# Swaps in an antibody Fv against a DUF4760 domain-containing protein

Target, a DUF4760 domain-containing protein from Phycisphaerales: MITYTLILQTVGSLTGVATSTSLIIAYRHLRLVNRNSQIAFEDALSREFRQVVNRLPLRALLGESLTDAELSASLTSFYWYFDLTNEQVFLRRHGRVSALTWRNWSEGVERTMRRPAFARAWSELDAGAVGVFNDLRRFVDEGFGADPIEWRSSRARGGSKDSAGLSRSPVRTRQSVRLGRRLSGSIPLAPWRRRSRG

Starting Fv: VH: QVQLQESGGGLVNLGGSMTLSCVASGFTSSRDYFSWVRQTPEKTLELVAAIVVGFDVIYYPDTLKGRVTISRDNAKKTLYLQMSSLNFEDTALYYCARSQDRSYALDYWGQGTTVTVSS VL: DIELTQSPPSLPVSLGDQVSISCRSSQSSYHPLIEPYYHWYLQKPGQSPKLVIYKASNRASGVPDRFSGSGSGTDFTLKISRVAAEDLGLYFCSQTLGLRITFGSGTKLEIK

Predicted complex (target, then binder):
Amino acid sequence: MITYTLILQTVGSLTGVATSTSLIIAYRHLRLVNRNSQIAFEDALSREFRQVVNRLPLRALLGESLTDAELSASLTSFYWYFDLTNEQVFLRRHGRVSALTWRNWSEGVERTMRRPAFARAWSELDAGAVGVFNDLRRFVDEGFGADPIEWRSSRARGGSKDSAGLSRSPVRTRQSVRLGRRLSGSIPLAPWRRRSRG
Amino acid sequence: QVQLQESGGGLVNLGGSMTLSCVASGFTSSRDYFSWVRQTPEKTLELVAAIVVGFDVIYYPDTLKGRVTISRDNAKKTLYLQMSSLNFEDTALYYCARSQDRSYALDYWGQGTTVTVSS
Amino acid sequence: DIELTQSPPSLPVSLGDQVSISCRSSQSSYHPLIEPYYHWYLQKPGQSPKLVIYKASNRASGVPDRFSGSGSGTDFTLKISRVAAEDLGLYFCSQTLGLRITFGSGTKLEIK
């Protein structure tokens, strides 16, 4: 009777320890996989930026203005630069980029976008582009000081547009969300290039 | 609410220069687009100069490049248009206009200031 | 250079008529990555131009729902379903293409 009770208590304790240990190991493994996935995204994106930057006019990179002809000839390369930059902001908003990496990226984004050729190209493309660059636009409009990861919690929790008694535009809100999902999923970094092969 | 008031028009000699001012209340965003648009005696509208506030990105039509300058003074909330080498075709009513929309639709216009070029 | 041609240049009407004003662009854009936007302005006698329609079909603030805009490509139309006296004046279409604004030739809406 006492021996049977002791056996049951020992088995229960061993099962509890094994379950707890397995959960700890699974948690640590999941955290490691997630961290490595973030590093892989950051490395891939950095390689894409080097490719795009190499195609930009050197004068633009050195802070010089471009003529209208030079700008027109390079506009596609500027579009790719802004598309990748928008993805940097988007990835930070969704927590896929570390705070340290974001700090480095955001400083570079501001410095580069304030260069005359980039500011001119941005003003041209921002004016004409419908439904693209939404995260980059917000980051620029807020003065390059925001941390986009706070946009998700503030927007989701506050519903500030709804709580201010203003109804959100259902069409604009739905279109923005739908586009953001297309950009955040398995969509390539330059989705318009796939369509433009015709 | 944005309000725009132009000044500085008048009679100017052929080959002379002019400076127009636009006092703008409500600079509210780094994306504000301001422009000078002129209306000829034939009622034709044409862009003279534009500026995107924030980065100070400036645009001039090719036909006016070299003799037009747009600038701003944030402390005075004032936009300036300087033109040189004036000819008779520069006789027009000059408007200051603004857009906050990314399509640059001009949703605010001033009353305009008249410039007359004479010999 | 891109030109906007409006048709007709003068449009005599009776109050209550339904009217249409056409705007045609000589080309849509000089670059595939810069999409044009089209707008409509009304200038009443002695007044500054005022925005009526932006982005082809959106009414500006305070514009009555009798105004509508439509079109695609290079052909755009402003419609007024029941012309009122306060709708008379000079109508301009415009194209924004990046930082560039081009205005149409104008259409005068006036009483027969």
């Amino acid at each position: 009777m006492i021996t049977y009770t002791l056996i049951l208590q020992t088995v229960g304790s061993l099962t509890g320890v094994a379950t707890s240990t397995s959960l700890i190991i699974a948690y640590r493994h999941l955290r490691l996989v997630n961290r490595n996935s973030q590093i892989a995204f950051e490395d891939a994106l950095s390689r894409e930026f080097r490719q795009v930057v190499n195609r930009l006019p050197l004068r633009a990179l050195l802070g010089e203005s471009l003529t209208d002809a030079e700008l027109s000839a390079s506009l596609t390369s500027f579009y790719w630069y802004f598309d990748l930059t928008n993805e940097q902001v988007f990835l930070r908003r969704h927590g896929r980029v570390s705070a340290l990496t974001w700090r480095n990226w955001s400083e570079g984004v501001e410095r580069t976008m304030r260069r005359p050729a980039f500011a001119r190209a941005w003003s041209e493309l921002d004016a004409g582009a419908v439904g693209v660059f939404n995260d980059l636009r917000r980051f620029v409009d807020e003065g390059f000081g925001a941390d986009p990861i706070e946009w998700r919690s503030s927007r989701a929790r506050g519903g500030s547009k709804d709580s201010a008694g203003l109804s959100r535009s259902p069409v604009r809100t739905r279109q923005s969300v739908r586009l953001g999902r297309r950009l955040s999923g398995s969509i390539p970094l330059a989705p318009w290039r796939r369509r433009s092969r015709g | 609410q944005v309000q725009l008031q132009e000044s500085g028009g008048g009679l100017v000699n052929l080959g002379g220069s002019m400076t127009l001012s636009c006092v703008a209340s409500g600079f509210t965003s780094s994306r504000d687009y301001f422009s000078w648009v002129r209306q000829t005696p034939e009622k034709t509208l044409e862009l003279v100069a534009a500026i995107v506030v924030g980065f100070d990105v400036i645009y001039y039509p090719d036909t006016l490049k070299g003799r037009v300058t747009i600038s701003r003074d944030n402390a005075k909330k004032t936009l300036y248009l300087q033109m040189s080498s004036l000819n008779f075709e520069d006789t027009a009513l000059y408007y200051c206009a603004r857009s906050q929309d990314r399509s640059y639709a001009l949703d605010y216009w001033g009353q305009g200031t008249t410039v007359t070029v004479s010999s | 250079d891109i030109e906007l041609t409006q048709s007709p240049p003068s449009l005599p009407v009776s109050l209550g008529d339904q009217v249409s004003i056409s705007c045609r662009s000589s080309q849509s854009s000089y670059h595939p990555l810069i999409e044009p936007y089209y707008h409509w302005y009304l200038q009443k006698p002695g007044q500054s131009p005022k925005l009526v329609i932006y982005k082809a079909s959106n009414r500006a603030s305070g514009v009555p729902d009798r105004f509508s805009g439509s079109g695609s490509g290079t052909d755009f139309t402003l419609k007024i379903s029941r012309v009122a006296a306060e709708d008379l004046g000079l109508y301009f279409c415009s194209q924004t293409l990046g930082l560039r604004i081009t205005f149409g030739s104008g259409t005068k809406l006036e009483i027969k």

Every structure and every effect reported here was computed, not measured. Numbering is sequential along each chain, without an antibody scheme.

The site was mostly helical. Heavy-chain Phe55 and Val57 covered a largely nonpolar patch around target Ala119, while heavy-chain Arg31 and Arg102 faced the acidic target residues Asp126 and Asp141. Light-chain His31, Leu33 and Ile34 gathered around target Leu75, and light-chain Leu99 lay against target Ser123 and Glu124. Each round began from the best design so far, called the parent sequence.

## Round 1: light-chain G98I and L99A

The CDR-L3 swaps G98I and L99A were modeled together and appeared to impair binding severely. Gly98 had grazed target Glu124 and Ala127, while Leu99 had rested on Ser123 and Glu124, hydrogen-bonding to the latter through its own backbone. The variant could not be placed reliably, so crowding at 98 and lost packing at 99 remained only possible causes. Both swaps were dropped.

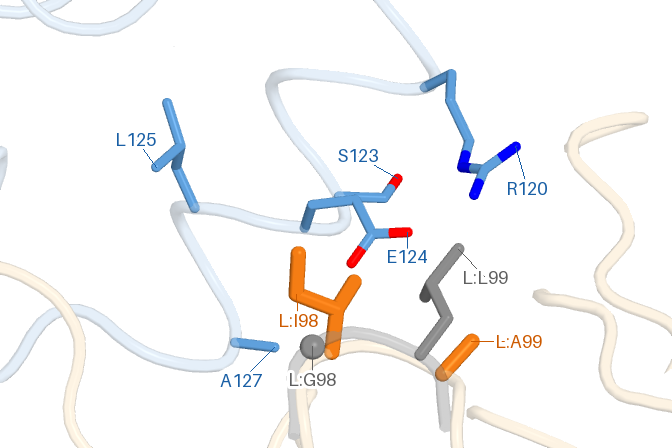
Light-chain G98I and L99A laid onto the parent's pose near target Ser123, Glu124 and Ala127, with old side chains gray, new ones orange and target residues blue. Dashes in these pictures mark polar contacts in a single prediction; a bond that most other predictions lack is treated as absent in the text.

## Round 2: light-chain R100Q

R100Q, in CDR-L3, brought no predicted change from the parent sequence. Arg100 had sat near another positive residue, target Arg120, whereas glutamine made no lasting contact. Removing that apparent repulsion gained nothing, suggesting it had cost little, and the arginine stayed.

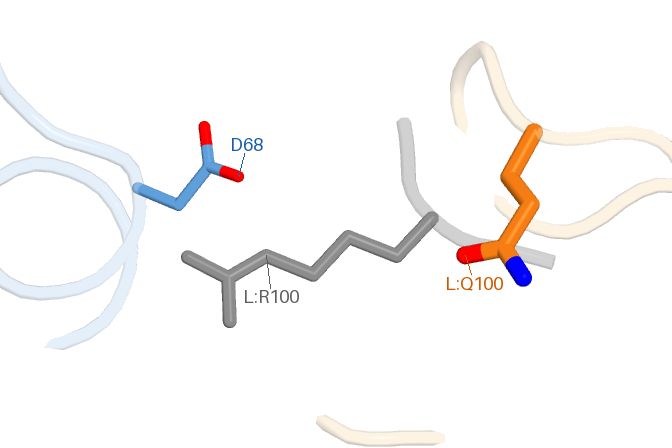
Light-chain R100Q, shown with target Asp68.

## Round 3: heavy-chain F55M and light-chain Y30L

With heavy-chain F55M and light-chain Y30L, predicted binding weakened. Phe55, in CDR-H2, had reached target Met113, Arg114, Ala119, Trp122, Val140 and Phe144; methionine kept only Trp122 and Val140. In CDR-L1, Leu30 lost the tyrosine's faint contact with target Ser72 and Glu124.

The Fv shifted, gaining hydrogen bonds from heavy-chain Arg31 and Tyr59 but losing the one between light-chain His31 and target Ser72. A flexible chain may have replaced the flat ring poorly, though neither swap was isolated. Neither was kept.

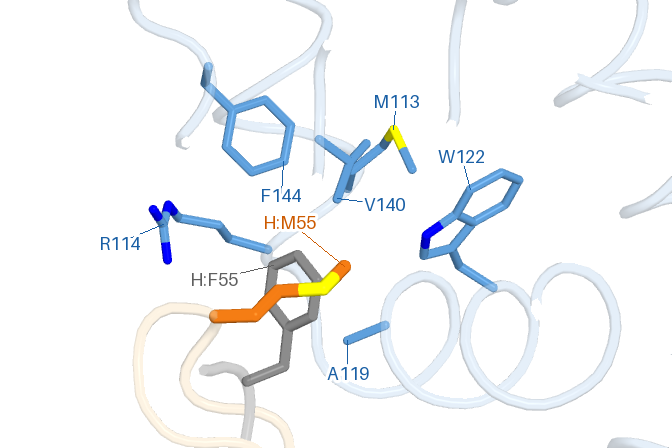
Heavy-chain F55M among target Met113, Arg114, Ala119, Trp122, Val140 and Phe144.

## Round 4: heavy-chain F55N

Computed binding after F55N was sharply reduced, and the swap was discarded. No dependable pose emerged, but this lone change showed that position 55 mattered. Small, polar asparagine probably could not cover the nonpolar surface that the phenyl ring had met at target Trp122, Val140 and Phe144.

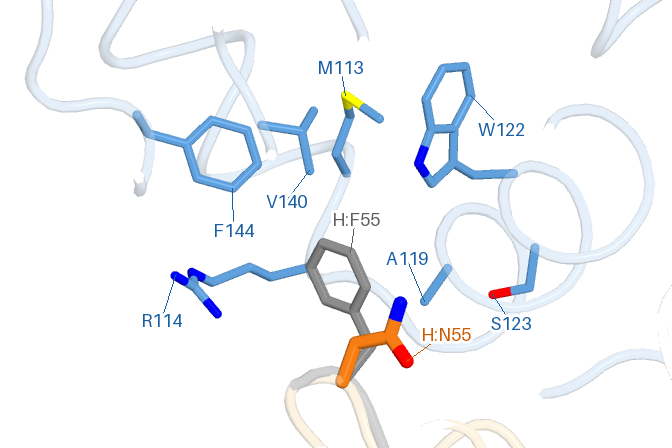
Heavy-chain F55N laid onto the parent's pose beside target Trp122, Val140 and Phe144.

## Round 5: heavy-chain S30K and R31L

Modeling S30K with R31L, both in CDR-H1, appeared to leave binding unaffected. Ser30 had brushed target Asp141, and lysine only brushed Asp141 and Glu142. Leu31 still leaned on target Asp141 but gave up the arginine's salt bridge to Asp126. Either that bridge was dispensable or the new lysine's charge compensated. The parent sequence stood.

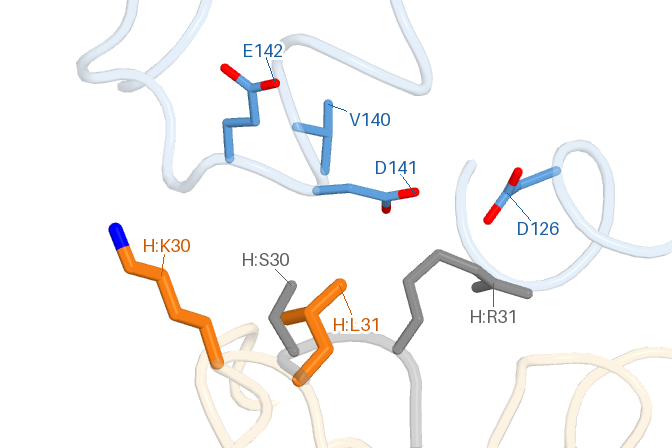
Heavy-chain S30K and R31L near target Asp126, Asp141 and Glu142.

## Round 6: light-chain I34F and G98K

I34F with G98K was a large predicted regression from the parent sequence. In CDR-L1, Phe34 kept the isoleucine's contact with target Leu75 but traded Glu124 for Gly128, while Lys98 pressed against target Glu124. Light-chain His31 lost its hydrogen bond to target Ser72 and its packing on Leu75, and heavy-chain Arg31 no longer rested on target Asp141. The added bulk may have unsettled these contacts, despite placing a positive charge beside an acid. The pair was dropped.

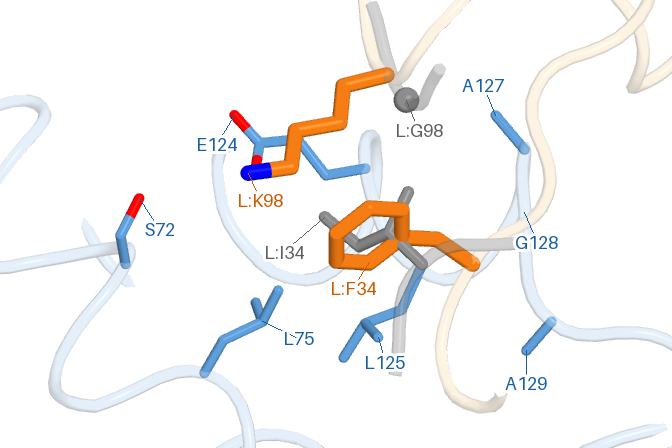
Light-chain I34F and G98K with target Leu75, Glu124 and Gly128.

## Round 7: heavy-chain R102D and light-chain L99G

With heavy-chain R102D and light-chain L99G, modeled binding weakened. Arg102, in CDR-H3, had formed salt bridges to target Asp126 and Asp141; aspartate merely skimmed Ala127 and Val130. Gly99 lost the leucine's hold on target Ser123 and Glu124. The pose moved, and new hydrogen bonds from heavy-chain Ser30 and Tyr59 did not make up the difference. Reversing a charge beside acids and removing a packed side chain were both plausible costs. Neither swap went forward.

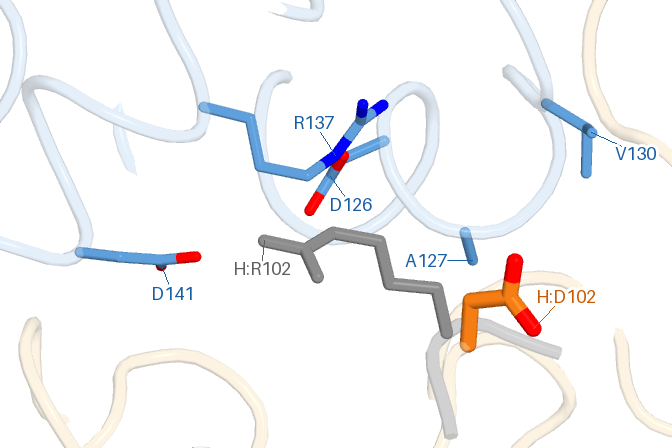
Heavy-chain R102D near target Asp126, Arg137 and Asp141.

## Round 8: heavy-chain S30P and F34M

Predicted binding after S30P and F34M improved, and both CDR-H1 swaps entered the parent sequence. The contacts did not explain the gain: Pro30 lost the serine's marginal touch on target Asp141, and position 34 had no stable target contact before or after. Proline's restricted backbone or altered packing within the antibody might have favored a useful loop shape.

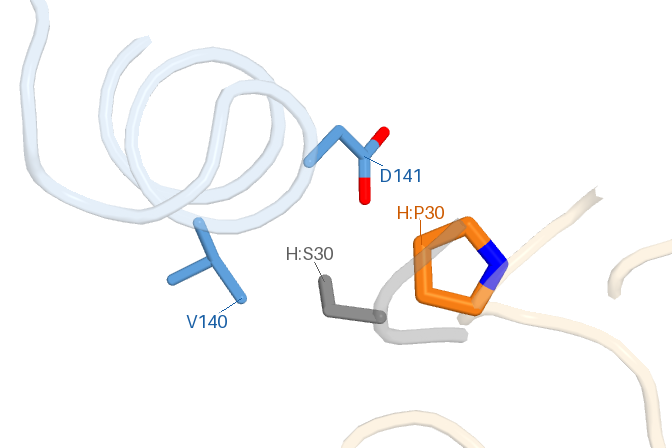
Heavy-chain S30P beside target Val140 and Asp141.

## Round 9: light-chain S28W and I34V

The CDR-L1 pair S28W and I34V appeared to impair binding when modeled. Position 28 engaged the target in neither form. Valine, a carbon shorter than isoleucine, kept target Glu124 but lost Leu75. Light-chain Leu33 also came off Leu75, and light-chain Leu99 lost its hydrogen bond to target Glu124 and its contact with Arg120, which heavy-chain Tyr59 now touched. Thinner packing around Leu75 was a plausible cause, though not isolated. The pair was set aside.

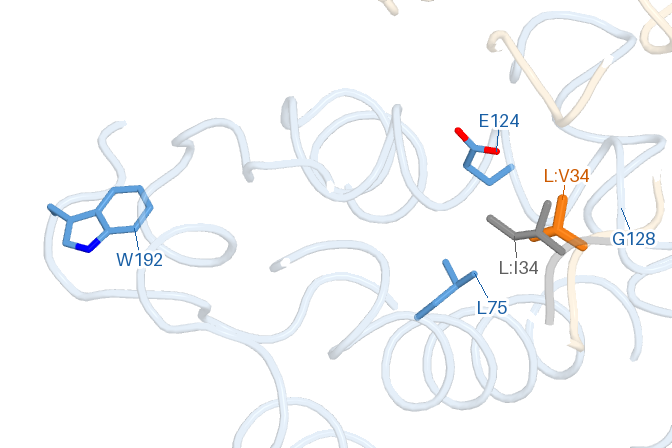
Light-chain I34V with target Leu75 and Glu124.

## Round 10: light-chain I34F and Y37W

I34F with Y37W gave no computed change from the parent sequence, which was retained. Phe34 held target Leu75 and exchanged Glu124 for Leu125. Where Tyr37 had only grazed a target loop, tryptophan hydrogen-bonded to the backbone of Ala127 and lay against Val130. Light-chain His31 meanwhile let go of target Ser72, and light-chain Arg100 lost a salt bridge to target Asp68, so gains and losses may have canceled. Tolerance of Phe34 here cast suspicion on G98K in round 6, although the backgrounds differed.

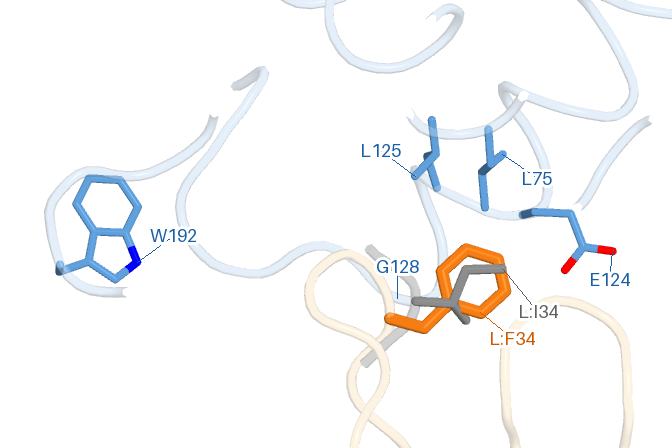
Light-chain I34F near target Leu75, Glu124 and Leu125.

## Round 11: heavy-chain G54Q

With G54Q, predicted binding improved. Gly54, in CDR-H2, had made only glancing contact with target Arg114, whereas glutamine hydrogen-bonded to the backbone of target Val140. Its long, neutral side chain probably supplied a polar anchor at the rim of the patch covered by heavy-chain Phe55. The swap was carried forward.

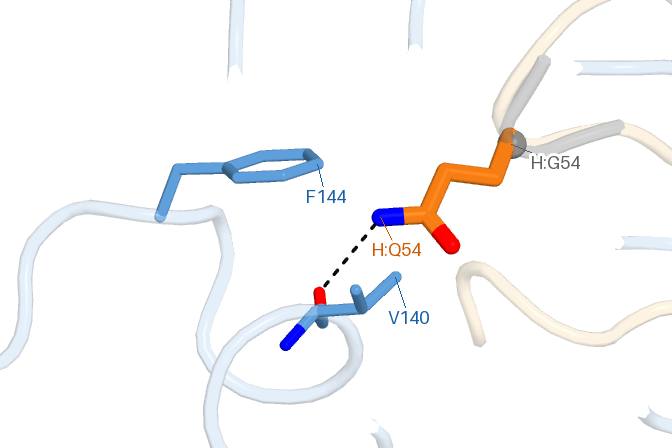
Heavy-chain G54Q near target Val140 and Phe144, with the old binder laid onto the new pose.

## Round 12: heavy-chain I58K and Y104R

Modeled binding after I58K and Y104R improved, and both joined the parent sequence. In CDR-H3, Arg104 preserved the tyrosine's packing on target Ala127 and added a hydrogen bond to the backbone of Ser123. In CDR-H2, Lys58 lost the isoleucine's slight contact with target Arg120. Light-chain Tyr37 also gained a hydrogen bond to the backbone of target Ala129. The new bonds, or extra positive charge near an acid-rich site, could have helped, but neither swap could be credited alone.

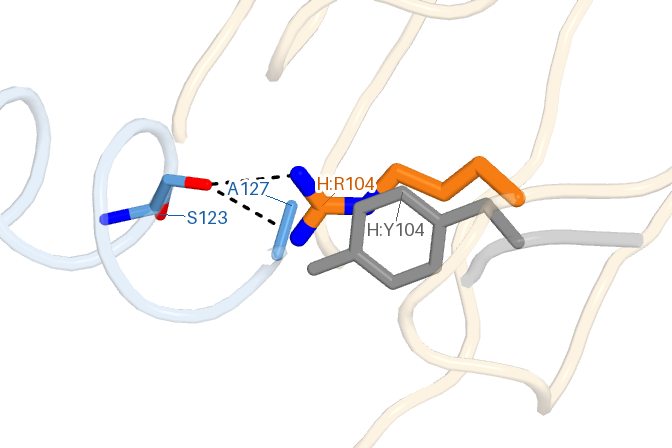
Heavy-chain Y104R with target Ser123 and Ala127.

## Round 13: heavy-chain F55L and R104Y

F55L was modeled with the reversion R104Y, and the pair appeared to impair binding. Leu55 retained target Ala119, Trp122 and Phe144 but lost Arg114 and Val140. Tyr104 still met target Ala127, without the bond to Ser123. The pose shifted, bringing heavy-chain Gln54 against target Val140, while light-chain Tyr30 and Tyr37 lost hydrogen bonds to target Glu124 and Ala129, respectively. Either swap could have contributed, and both were dropped.

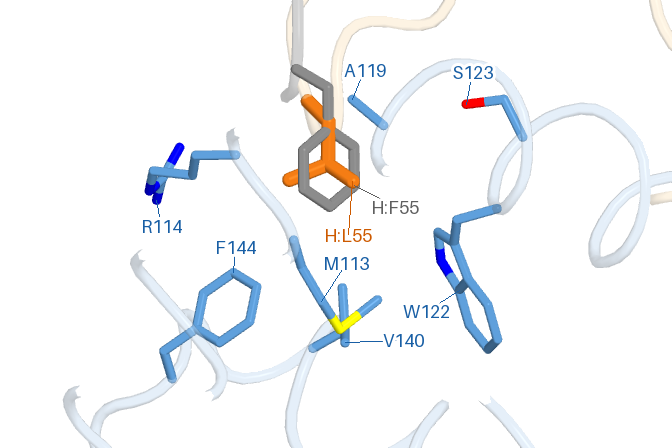
Heavy-chain F55L among target Arg114, Ala119, Trp122, Val140 and Phe144.

## Round 14: heavy-chain P30E and F55I

P30E with F55I was a steep predicted regression from the parent sequence and was discarded. Ile55 reached only target Ala119 and Phe144, losing Arg114, Trp122 and Val140. Glu30 lacked the proline's light touch on target Asp141, and light-chain Tyr30 lost its bond to target Glu124. Hydrophobicity without the ring's shape seemed insufficient, although replacing proline with an acid near Asp141 may also have hurt.

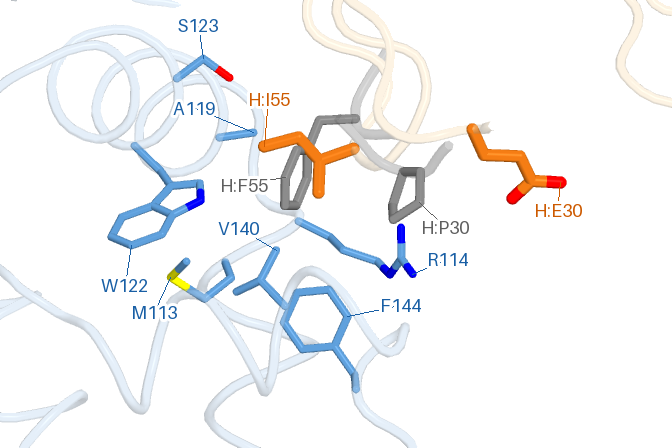
Heavy-chain P30E and F55I, shown with target Ala119, Trp122, Val140 and Phe144.

## Round 15: light-chain P32S

With P32S, computed binding held steady. Neither proline nor serine made a persistent target contact at this CDR-L1 position, and the loop apparently did not depend on the proline's rigidity. The parent sequence stayed as it was.

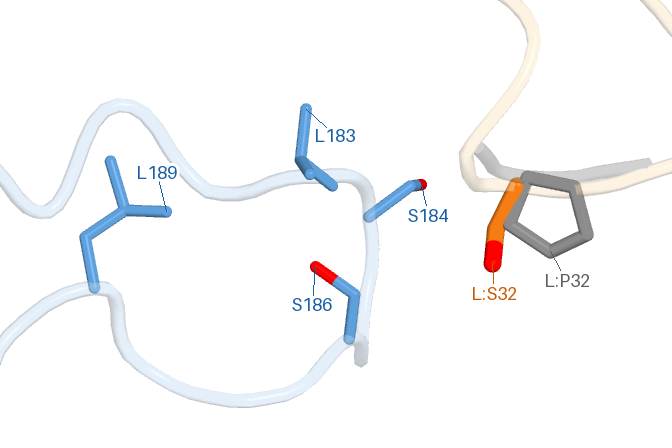
Light-chain P32S, shown with target Leu183, Ser184, Ser186 and Leu189.

## Round 16: light-chain Y30P and P32Y

Predicted binding after Y30P and P32Y was essentially unchanged. Pro30 gave up the tyrosine's hydrogen bond to target Glu124, while Tyr32 made a new one to target Thr76. Light-chain His31 came away from target Ser72, and light-chain Tyr37 lost its bond to target Ala129. These polar CDR-L1 contacts seemed exchangeable, and the swaps were not adopted.

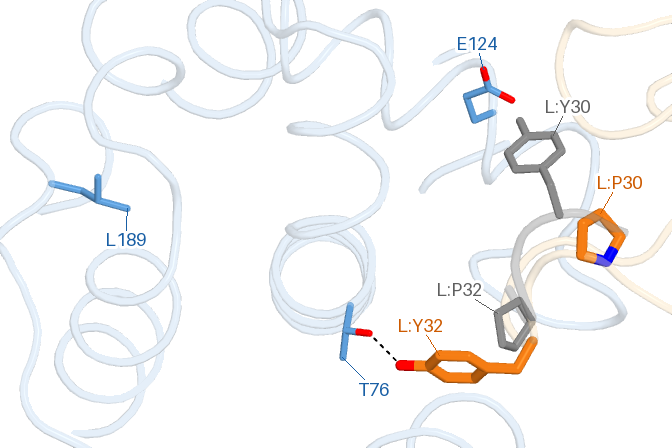
Light-chain Y30P and P32Y near target Thr76, Glu124 and Leu189.

## Round 17: heavy-chain F55V and light-chain L99E

Modeled together, heavy-chain F55V and light-chain L99E appeared to impair binding severely, and neither was kept. No trustworthy pose remained from which to read new contacts. Valine was probably too small for the patch Phe55 had filled, and glutamate would have brought a negative charge to where Leu99 had met target Arg120, Ser123 and the acidic Glu124.

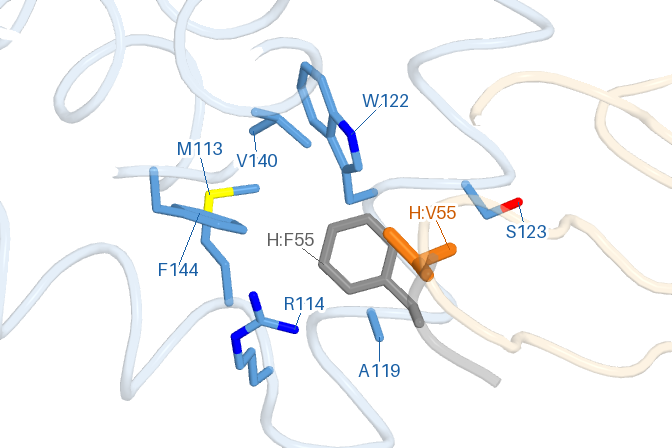
Heavy-chain F55V laid onto the parent's pose near target Trp122, Val140 and Phe144.

## The resulting design

The best design was that of round 12, with predicted binding far better than at the start. It carried heavy-chain S30P, F34M, G54Q, I58K and Y104R with the original light chain, and its interface was modeled with confidence.

Final Fv: VH: QVQLQESGGGLVNLGGSMTLSCVASGFTSPRDYMSWVRQTPEKTLELVAAIVVQFDVKYYPDTLKGRVTISRDNAKKTLYLQMSSLNFEDTALYYCARSQDRSRALDYWGQGTTVTVSS VL: DIELTQSPPSLPVSLGDQVSISCRSSQSSYHPLIEPYYHWYLQKPGQSPKLVIYKASNRASGVPDRFSGSGSGTDFTLKISRVAAEDLGLYFCSQTLGLRITFGSGTKLEIK

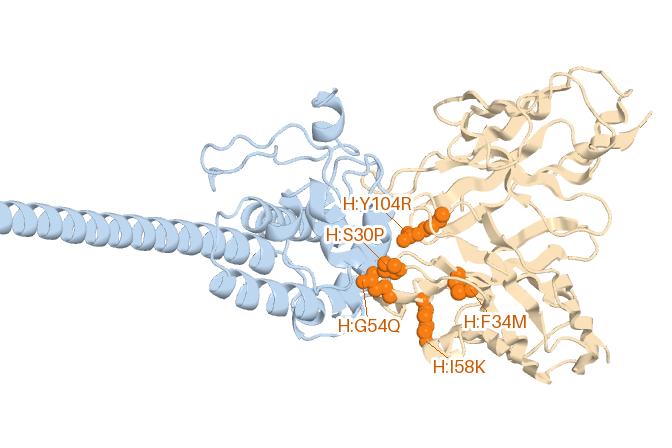
The whole final complex, with the target pale blue, the binder pale orange and side chains that differ from the start as orange spheres.

## What this target wants from a binder

The predictions favored an aromatic ring at heavy-chain 55, spanning target Arg114, Ala119, Trp122, Val140 and Phe144. Every variant lacking that phenylalanine fared worse, though only asparagine was tried alone. Beside it, glutamine at heavy-chain 54 was favored over glycine and bonded to the target's backbone.

In CDR-H3, the favored design placed Arg102 against target Asp126 and Asp141, and Arg104 at the backbone of target Ser123. Arg104 shared its gain with heavy-chain Lys58, just as heavy-chain Pro30 shared its gain with Met34. On the light chain, the predictions favored nonpolar cover of target Leu75 by Leu33 and Ile34, with phenylalanine tolerated at 34 in one pairing. They also favored keeping light-chain Gly98 and Leu99 beside target Glu124.

The changes to avoid, inferred mostly from paired swaps, were nonaromatic residues at heavy-chain 55, an acid at heavy-chain 102, bulk at light-chain 98, a shorter side chain at light-chain 34, and small or acidic residues at light-chain 99. Rearranging the hydrogen bonds of CDR-L1 was tolerated but brought no predicted gain.